The target is a DUF2442 domain-containing protein from Alphaproteobacteria.

Target sequence: MIKLIRIEVCGPRALALYFSDGSHGEWSAEQILAHDTVLTRPLEREAYFRRAFIEAGALAWPNGLDFSARSLHEELARANKLKSAHAA

Starting nanobody, numbered sequentially along the chain: QLQLVESGGGLVQAGGSMRLSCAASGTSGIIVIGWHRQAPGKQRELVAKIEGYEPIYDDSVKGRFTISRDNTKNTVYLQMNSLKVEDTAVYYCAARRVFNPSKQYWGQGTQVTVSS

This is the structural model for those sequences.
């Protein structure tokens, strides 16, 4: 089961995501912010965006918005943005 | 894909209580989750929902029904107390995701029958 093991804020709407399989990539909140919803609207503020944390291996924000590591990993892979620690 | 599986329905006498459960698999990015119901010959209607941590109830069930969520199990519950014959319906779990907020995901439904 894949889990997030580390996240780092690398931009006002971007996180570096590190996964338990040794892969990593940069994830952008731009697509979810295109949908103006109660749970995503606060992420427009950088100070709130930086409050992202790992909860049980998932990406989460204090208002209850969360994303599974598997979903994020699949998203980065589909976008060709997933890098492996084993890549030469 | 988000899958919703309801359980807990059945037959109960008026004035009784019943608890419905909805197990949500593939739960990434859920922004709204809750319960709708459809009585025979009527349109499907909202019963209760959670948006983030905020519960919202239809007026017809306020004070009698309680929606709650167990985040560690990805399960949403509907505790139904003081049941009335008018509460007889098929109850559906429903959810929306941040990736396509206009799309509603539905469970299979569970029958709740309240006898007098």
């Amino acid at each position: 089961m894949i889990k997030l093991i580390r996240i780092e804020v690398c931009g006002p709407r971007a996180l570096a995501l590190y996964f338990s399989d040794g892969s990593h990539g940069e994830w952008s909140a731009e697509q979810i912010l295109a949908h103006d919803t109660v749970l995503t609207r606060p992420l427009e503020r950088e100070a709130y965006f930086r409050r992202a944390f790992i909860e049980a291996g998932a990406l989460a924000w204090p208002n209850g918005l969360d994303f599974s590591a598997r979903s994020l990993h699949e998203e980065l892979a589909r976008a060709n943005k997933l890098k492996s620690a084993h890549a030469a | 894909q988000l899958q919703l599986v309801e359980s807990g329905g059945g037959l109960v006498q008026a004035g009784g209580s019943m608890r419905l459960s909805c197990a949500a698999s593939g739960t990434s990015g859920i922004i709204v989750i809750g319960w709708h119901r459809q009585a025979p010959g009527k349109q499907r209607e909202l019963v209760a929902k959670i948006e983030g941590y905020e519960p919202i109830y239809d007026d017809s069930v306020k004070g009698r029904f309680t929606i709650s969520r167990d985040n560690t199990k990805n399960t949403v519950y509907l505790q139904m107390n003081s049941l009335k014959v008018e509460d007889t319906a098929v109850y559906y779990c429903a959810a929306r995701r941040v990736f396509n907020p206009s799309k509603q995901y539905w469970g299979q439904g569970t029958q709740v029958t309240v006898s007098s």

Every structure and binding outcome here comes from computation, not from experiment.

What does Y53->G in CDR2 do to the starting nanobody, the initial reference?

Prediction: Computed binding goes down sharply. Y53 rests against the target's N63 and G64, whereas the glycine design cannot be placed on the target with confidence. A flat ring suits the exposed backbone around a target glycine, and removing it probably leaves that surface uncovered.

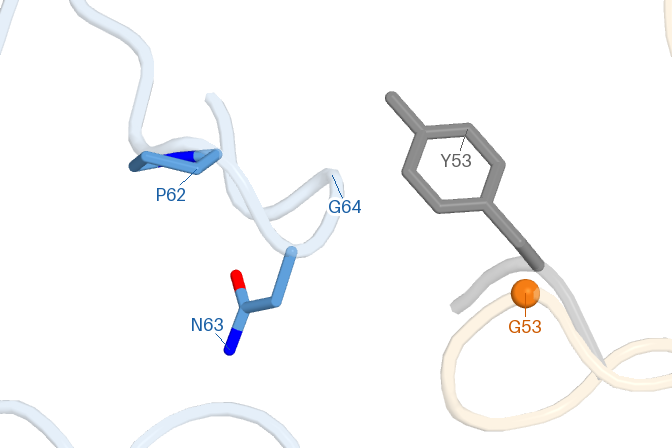
Y53->G laid onto the reference pose, with the old side chain gray, the new residue orange and target P62, N63 and G64 blue. Only one of the repeated predictions is pictured each time, with dashes for its possible hydrogen bonds; the description keeps to bonds found in a majority of the models.

How does P101->Y in CDR3 fare?

Prediction: This design underperforms badly in silico. The proline touches target H35 and T37, and no reliable binding mode emerges with tyrosine. The larger ring may not fit there, or the loop may need proline's rigid backbone.

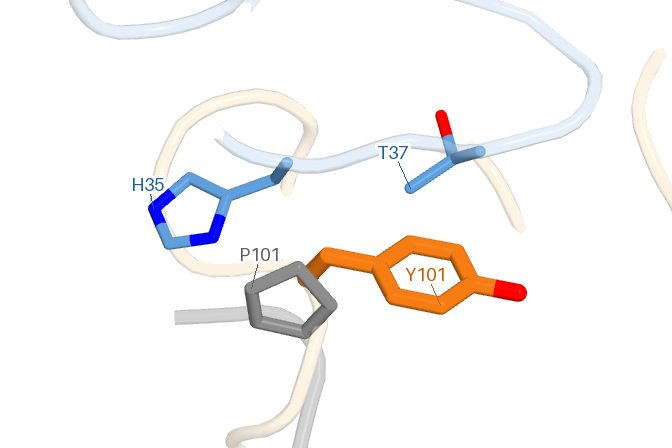
P101->Y on the reference pose, beside target H35 and T37.

What happens with S28->I in CDR1?

Prediction: The swap is predicted to destabilize the complex. S28 lies against target F67 and hydrogen-bonds to target S71 and the backbone of S68. With isoleucine the binder's placement becomes uncertain, plausibly because a branched hydrocarbon cannot make the bonds of a hydroxyl.

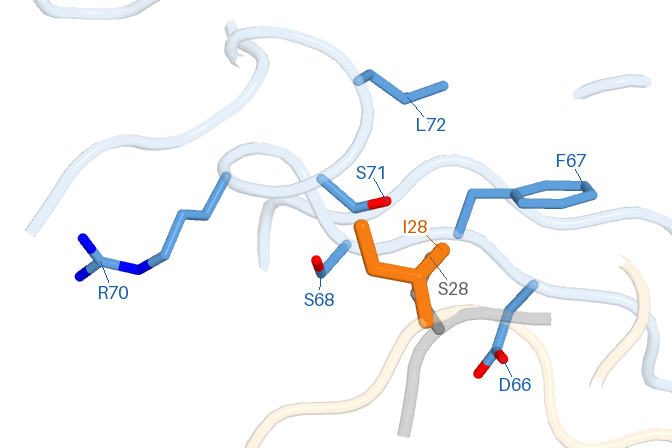
S28->I on the reference pose, near target F67, S68 and S71.

And E51->L in CDR2?

Prediction: The modelled interface deteriorates severely. E51 touches the target's V38, which might seem a good partner for leucine, yet the new design finds no dependable position. The old contact does not explain a loss this large.

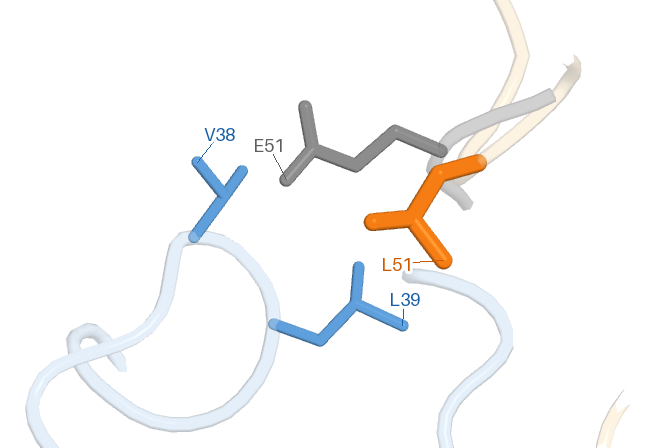
E51->L on the reference pose, next to target V38 and L39.

What comes of I31->L in CDR1?

Prediction: Computed binding goes up, and this design becomes the reference. Leucine meets target T37 and L39 just as isoleucine does, while the binder's V98 now also reaches target L65. Moving the side chain's branch one carbon outward keeps its nonpolar character and may let the neighboring loops settle more snugly.

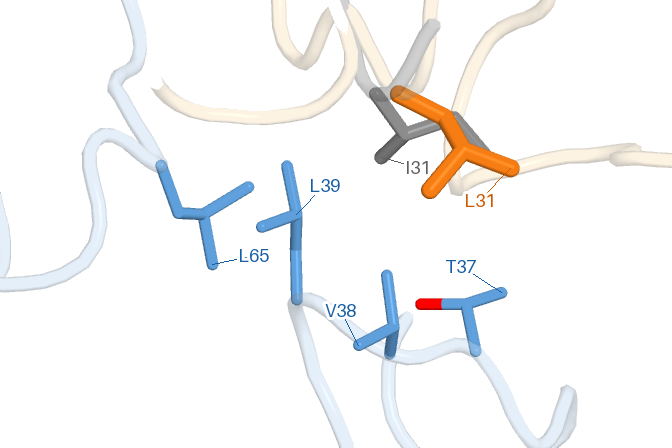
I31->L with target T37, V38, L39 and L65.

With L31 in place, what does F99->N in CDR3 do?

Prediction: Predicted affinity is far lower. F99 presses against target I32 and F67, and its backbone hydrogen-bonds to target H35. The asparagine design has no trustworthy placement, probably because a small polar amide is a poor cover for this hydrophobic patch.

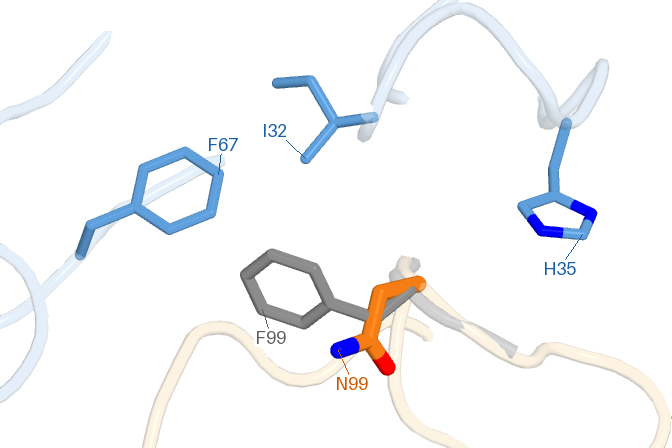
F99->N on the reference pose, with target I32, H35 and F67.

How about V98->L, next door in CDR3?

Prediction: The swap is predicted to destabilize the complex greatly. V98 nestles among target I32, T40, L65 and F67, but with leucine the bound arrangement is unresolved. Both residues are hydrophobic, so the likely trouble is leucine's extra length and different branching in a confined space.

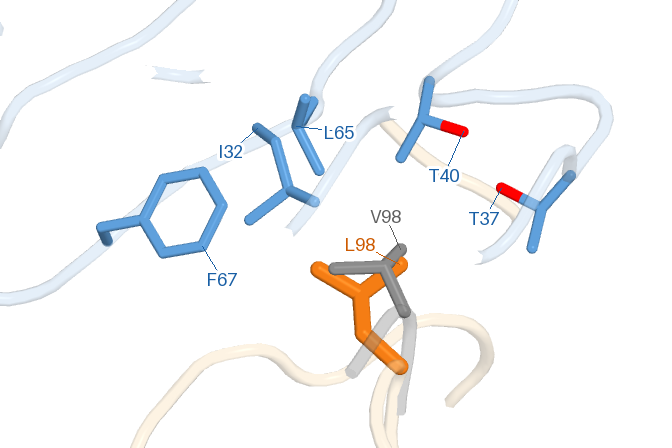
V98->L among target I32, T40, L65 and F67.

What follows from Q104->W in CDR3?

Prediction: The design outperforms the reference in silico and replaces it. Neither glutamine nor tryptophan keeps a lasting contact with the target, so contacts do not account for the gain. The large ring might support CDR3 from within the nanobody.

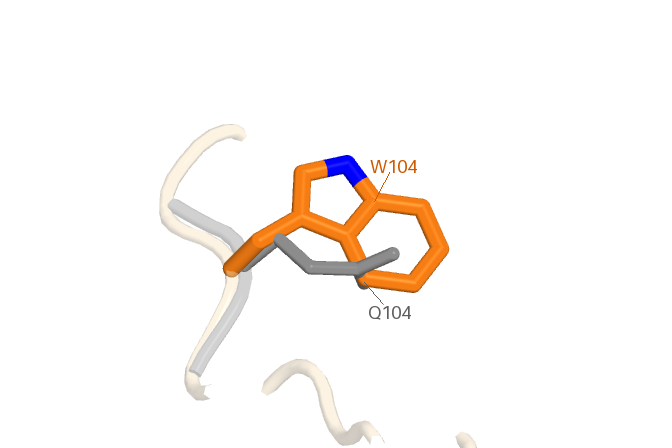
Q104->W, with no target residue near enough to draw.

What does F99->N do now that the reference carries L31 and W104?

Prediction: Computed binding again goes down steeply. Phenylalanine still sits against target I32 and F67 with its backbone bonded to target H35, and asparagine again leaves the docking in doubt. W104 apparently cannot make up for the missing ring.

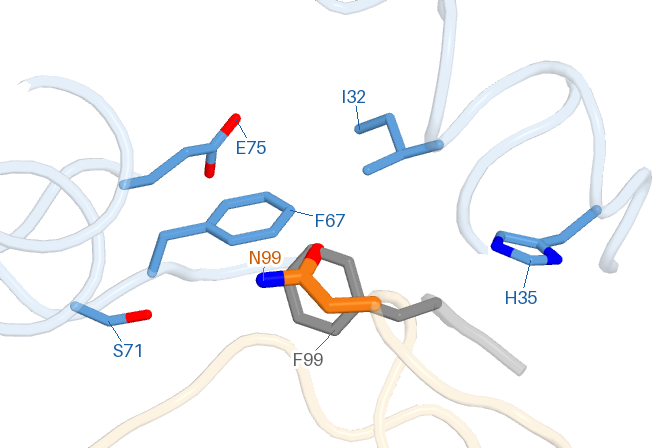
F99->N near target I32, H35, F67, S71 and E75.

How does R96->Q in CDR3 compare?

Prediction: Predicted affinity is about the same, and the reference keeps its arginine. Neither side chain engages the target consistently, which suggests that the positive charge here matters little to the interface.

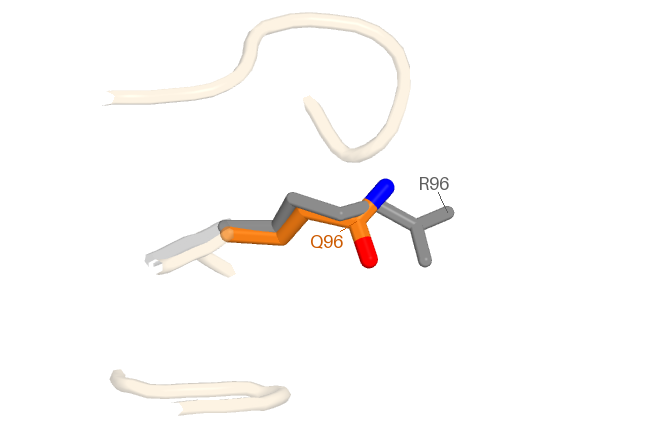
R96->Q, with no target residue within drawing range.

What is the effect of S102->D in CDR3?

Prediction: This design underperforms in silico. Serine and aspartate both lack a persistent target partner, so the contacts leave the loss unexplained. An added negative charge could alter the shape of the loop beside the binder's P101, though that is conjecture.

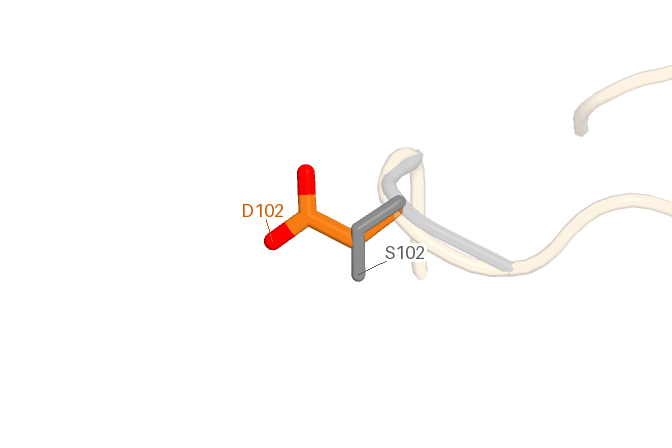
S102->D, with no target residue close enough to appear.

What about V32->S in CDR1?

Prediction: The modelled interface improves, and S32 joins L31 and W104 in the reference. Neither valine nor serine holds a contact with the target, so the benefit is presumably indirect, perhaps a shift in how the loops sit. The binder's E51 also stops touching target V38, suggesting that this contact is dispensable.

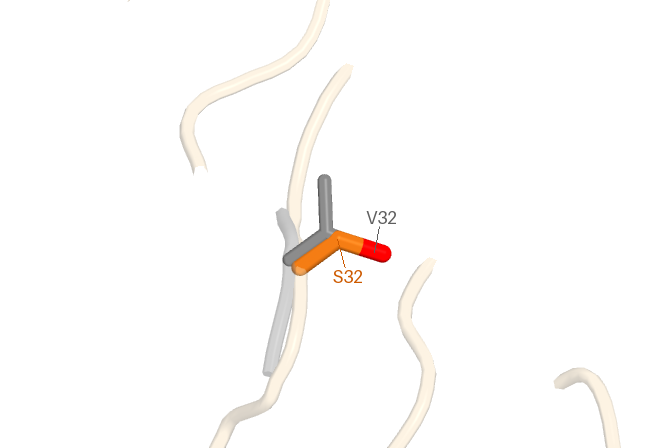
V32->S, with no target residue near enough to show.

How does L31->F in CDR1 turn out?

Prediction: Predicted affinity is lower, so leucine stays. Phenylalanine touches the same target residues, T37 and L39. Elsewhere, binder E51 regains target V38 and binder K73 hydrogen-bonds to the backbone of target G64, but binder S28 loses its bond to target S71. The bulkier ring may nudge the nanobody into a position where the gains do not cover the cost.

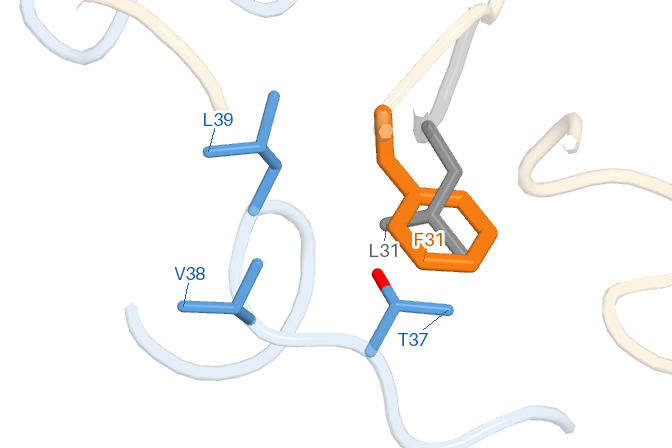
L31->F beside target T37, V38 and L39.

What happens with V98->W in CDR3?

Prediction: Computed binding goes down by a wide margin. Valine is surrounded by target I32, T40, L65 and F67, while the tryptophan design yields no convincing complex. Its double ring is probably much too large for the space.

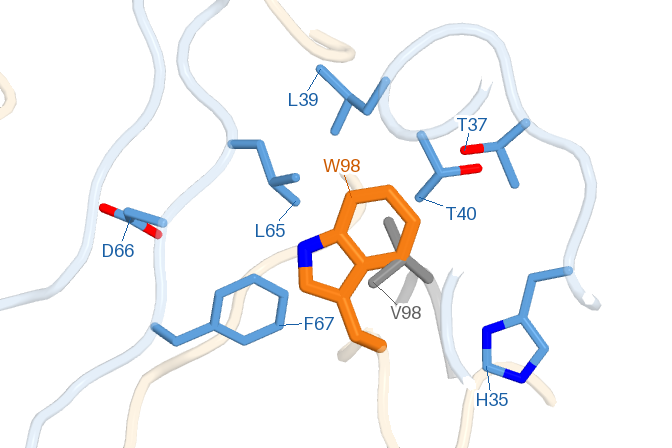
V98->W with target residues including T40, L65 and F67.

And V98->L, on a reference that now includes S32 and W104?

Prediction: The design once more underperforms heavily in silico. Valine's contacts with target I32, T40, L65 and F67 give way to an uncertain placement. The same result in both backgrounds points to a local limit on size or shape.

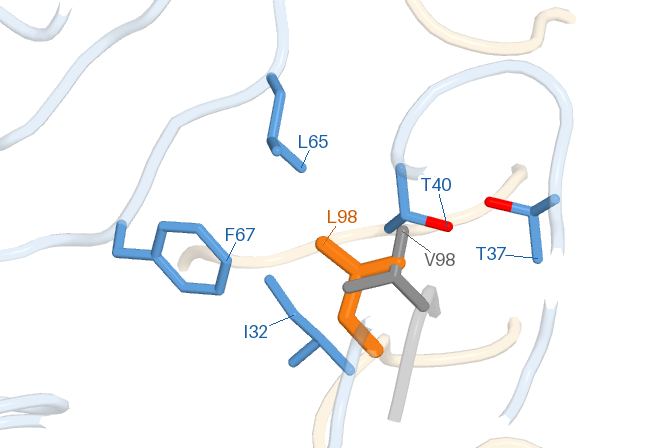
V98->L amid target I32, T37, T40, L65 and F67.

What does I30->Y in CDR1 bring?

Prediction: The swap is predicted to destabilize the complex severely. I30 only grazes target L39, L65 and D66, yet with tyrosine no clear binding mode remains. Light contact need not mean spare room: isoleucine may help shape CDR1 in a space that cannot take a long aromatic side chain.

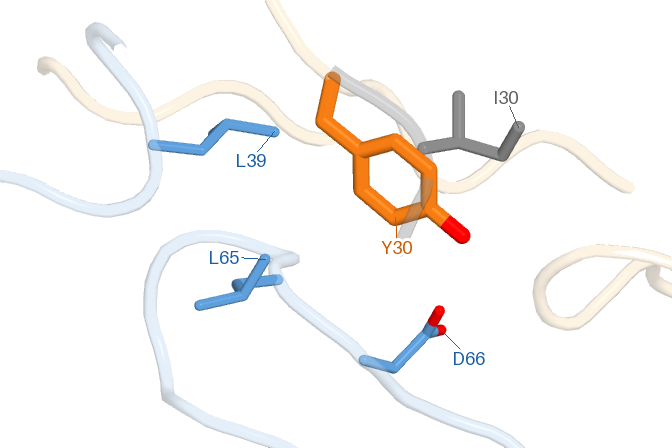
I30->Y near target L39, L65 and D66.

How does S28->M in CDR1 fare?

Prediction: The modelled interface deteriorates greatly. Serine hydrogen-bonds to target S71 and the S68 backbone, whereas methionine merely leans on S71. The binder's T27 gains a backbone hydrogen bond with target S68, but this apparently does not replace what the hydroxyl provides.

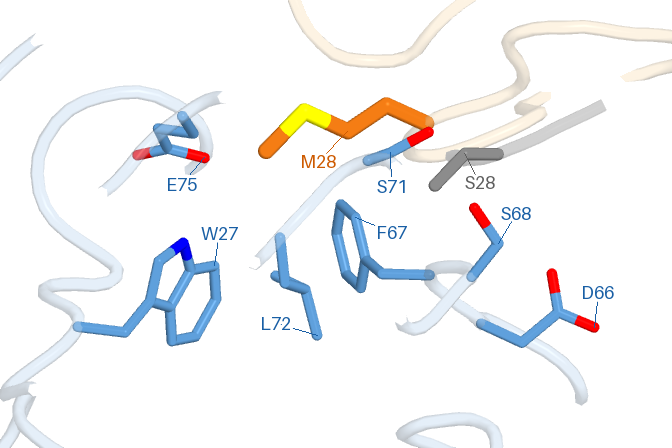
S28->M with target residues including F67, S68 and S71.

What about S28->E at the same position?

Prediction: Predicted affinity is much lower. Glutamate lies against target F67 and S71 without reproducing serine's hydrogen bonds to S71 and the S68 backbone. Taken with isoleucine and methionine, this suggests that the site calls for a short hydrogen-bond donor, and that neither nonpolar contact nor a longer polar group can stand in for it.

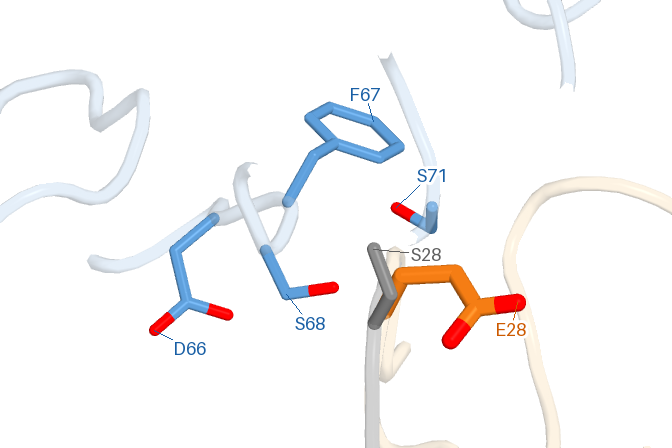
S28->E beside target D66, F67, S68 and S71.

Which design ranks highest overall?

Prediction: The one carrying I31->L/V32->S/Q104->W, which far outperforms the start in silico and has a confidently modelled interface.

Its sequence: QLQLVESGGGLVQAGGSMRLSCAASGTSGILSIGWHRQAPGKQRELVAKIEGYEPIYDDSVKGRFTISRDNTKNTVYLQMNSLKVEDTAVYYCAARRVFNPSKWYWGQGTQVTVSS

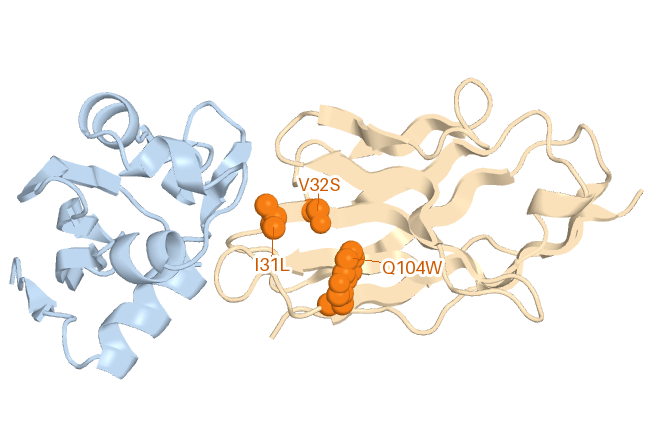
The whole final complex, with the target pale blue, the binder pale orange and the side chains from I31->L/V32->S/Q104->W as orange spheres.

What does this target want from a binder?

The predictions favor closely fitted nonpolar side chains with polar anchors alongside. In CDR3, that means a compact V98 among target I32, T40, L65 and F67, an aromatic F99 over target I32 and F67, and P101 against target H35 and T37. CDR2 supplies the ring of Y53 at target N63 and G64.

In CDR1, they favor leucine over isoleucine or phenylalanine at position 31, facing target T37 and L39, and the small hydroxyl of S28 for bonding to target S68 and S71. The final model also has a backbone-to-backbone hydrogen bond from binder G29 to target D66, and salt bridges from framework K73 to target E55 and D66, though no swap tests either position.

Among binder residues without lasting target contacts, S32 and W104 are preferred, and position 96 tolerates glutamine. The predictions argue against larger side chains at 28, 30, 98 and 101, against removing the rings at 53 and 99, and against leucine at 51 or aspartate at 102.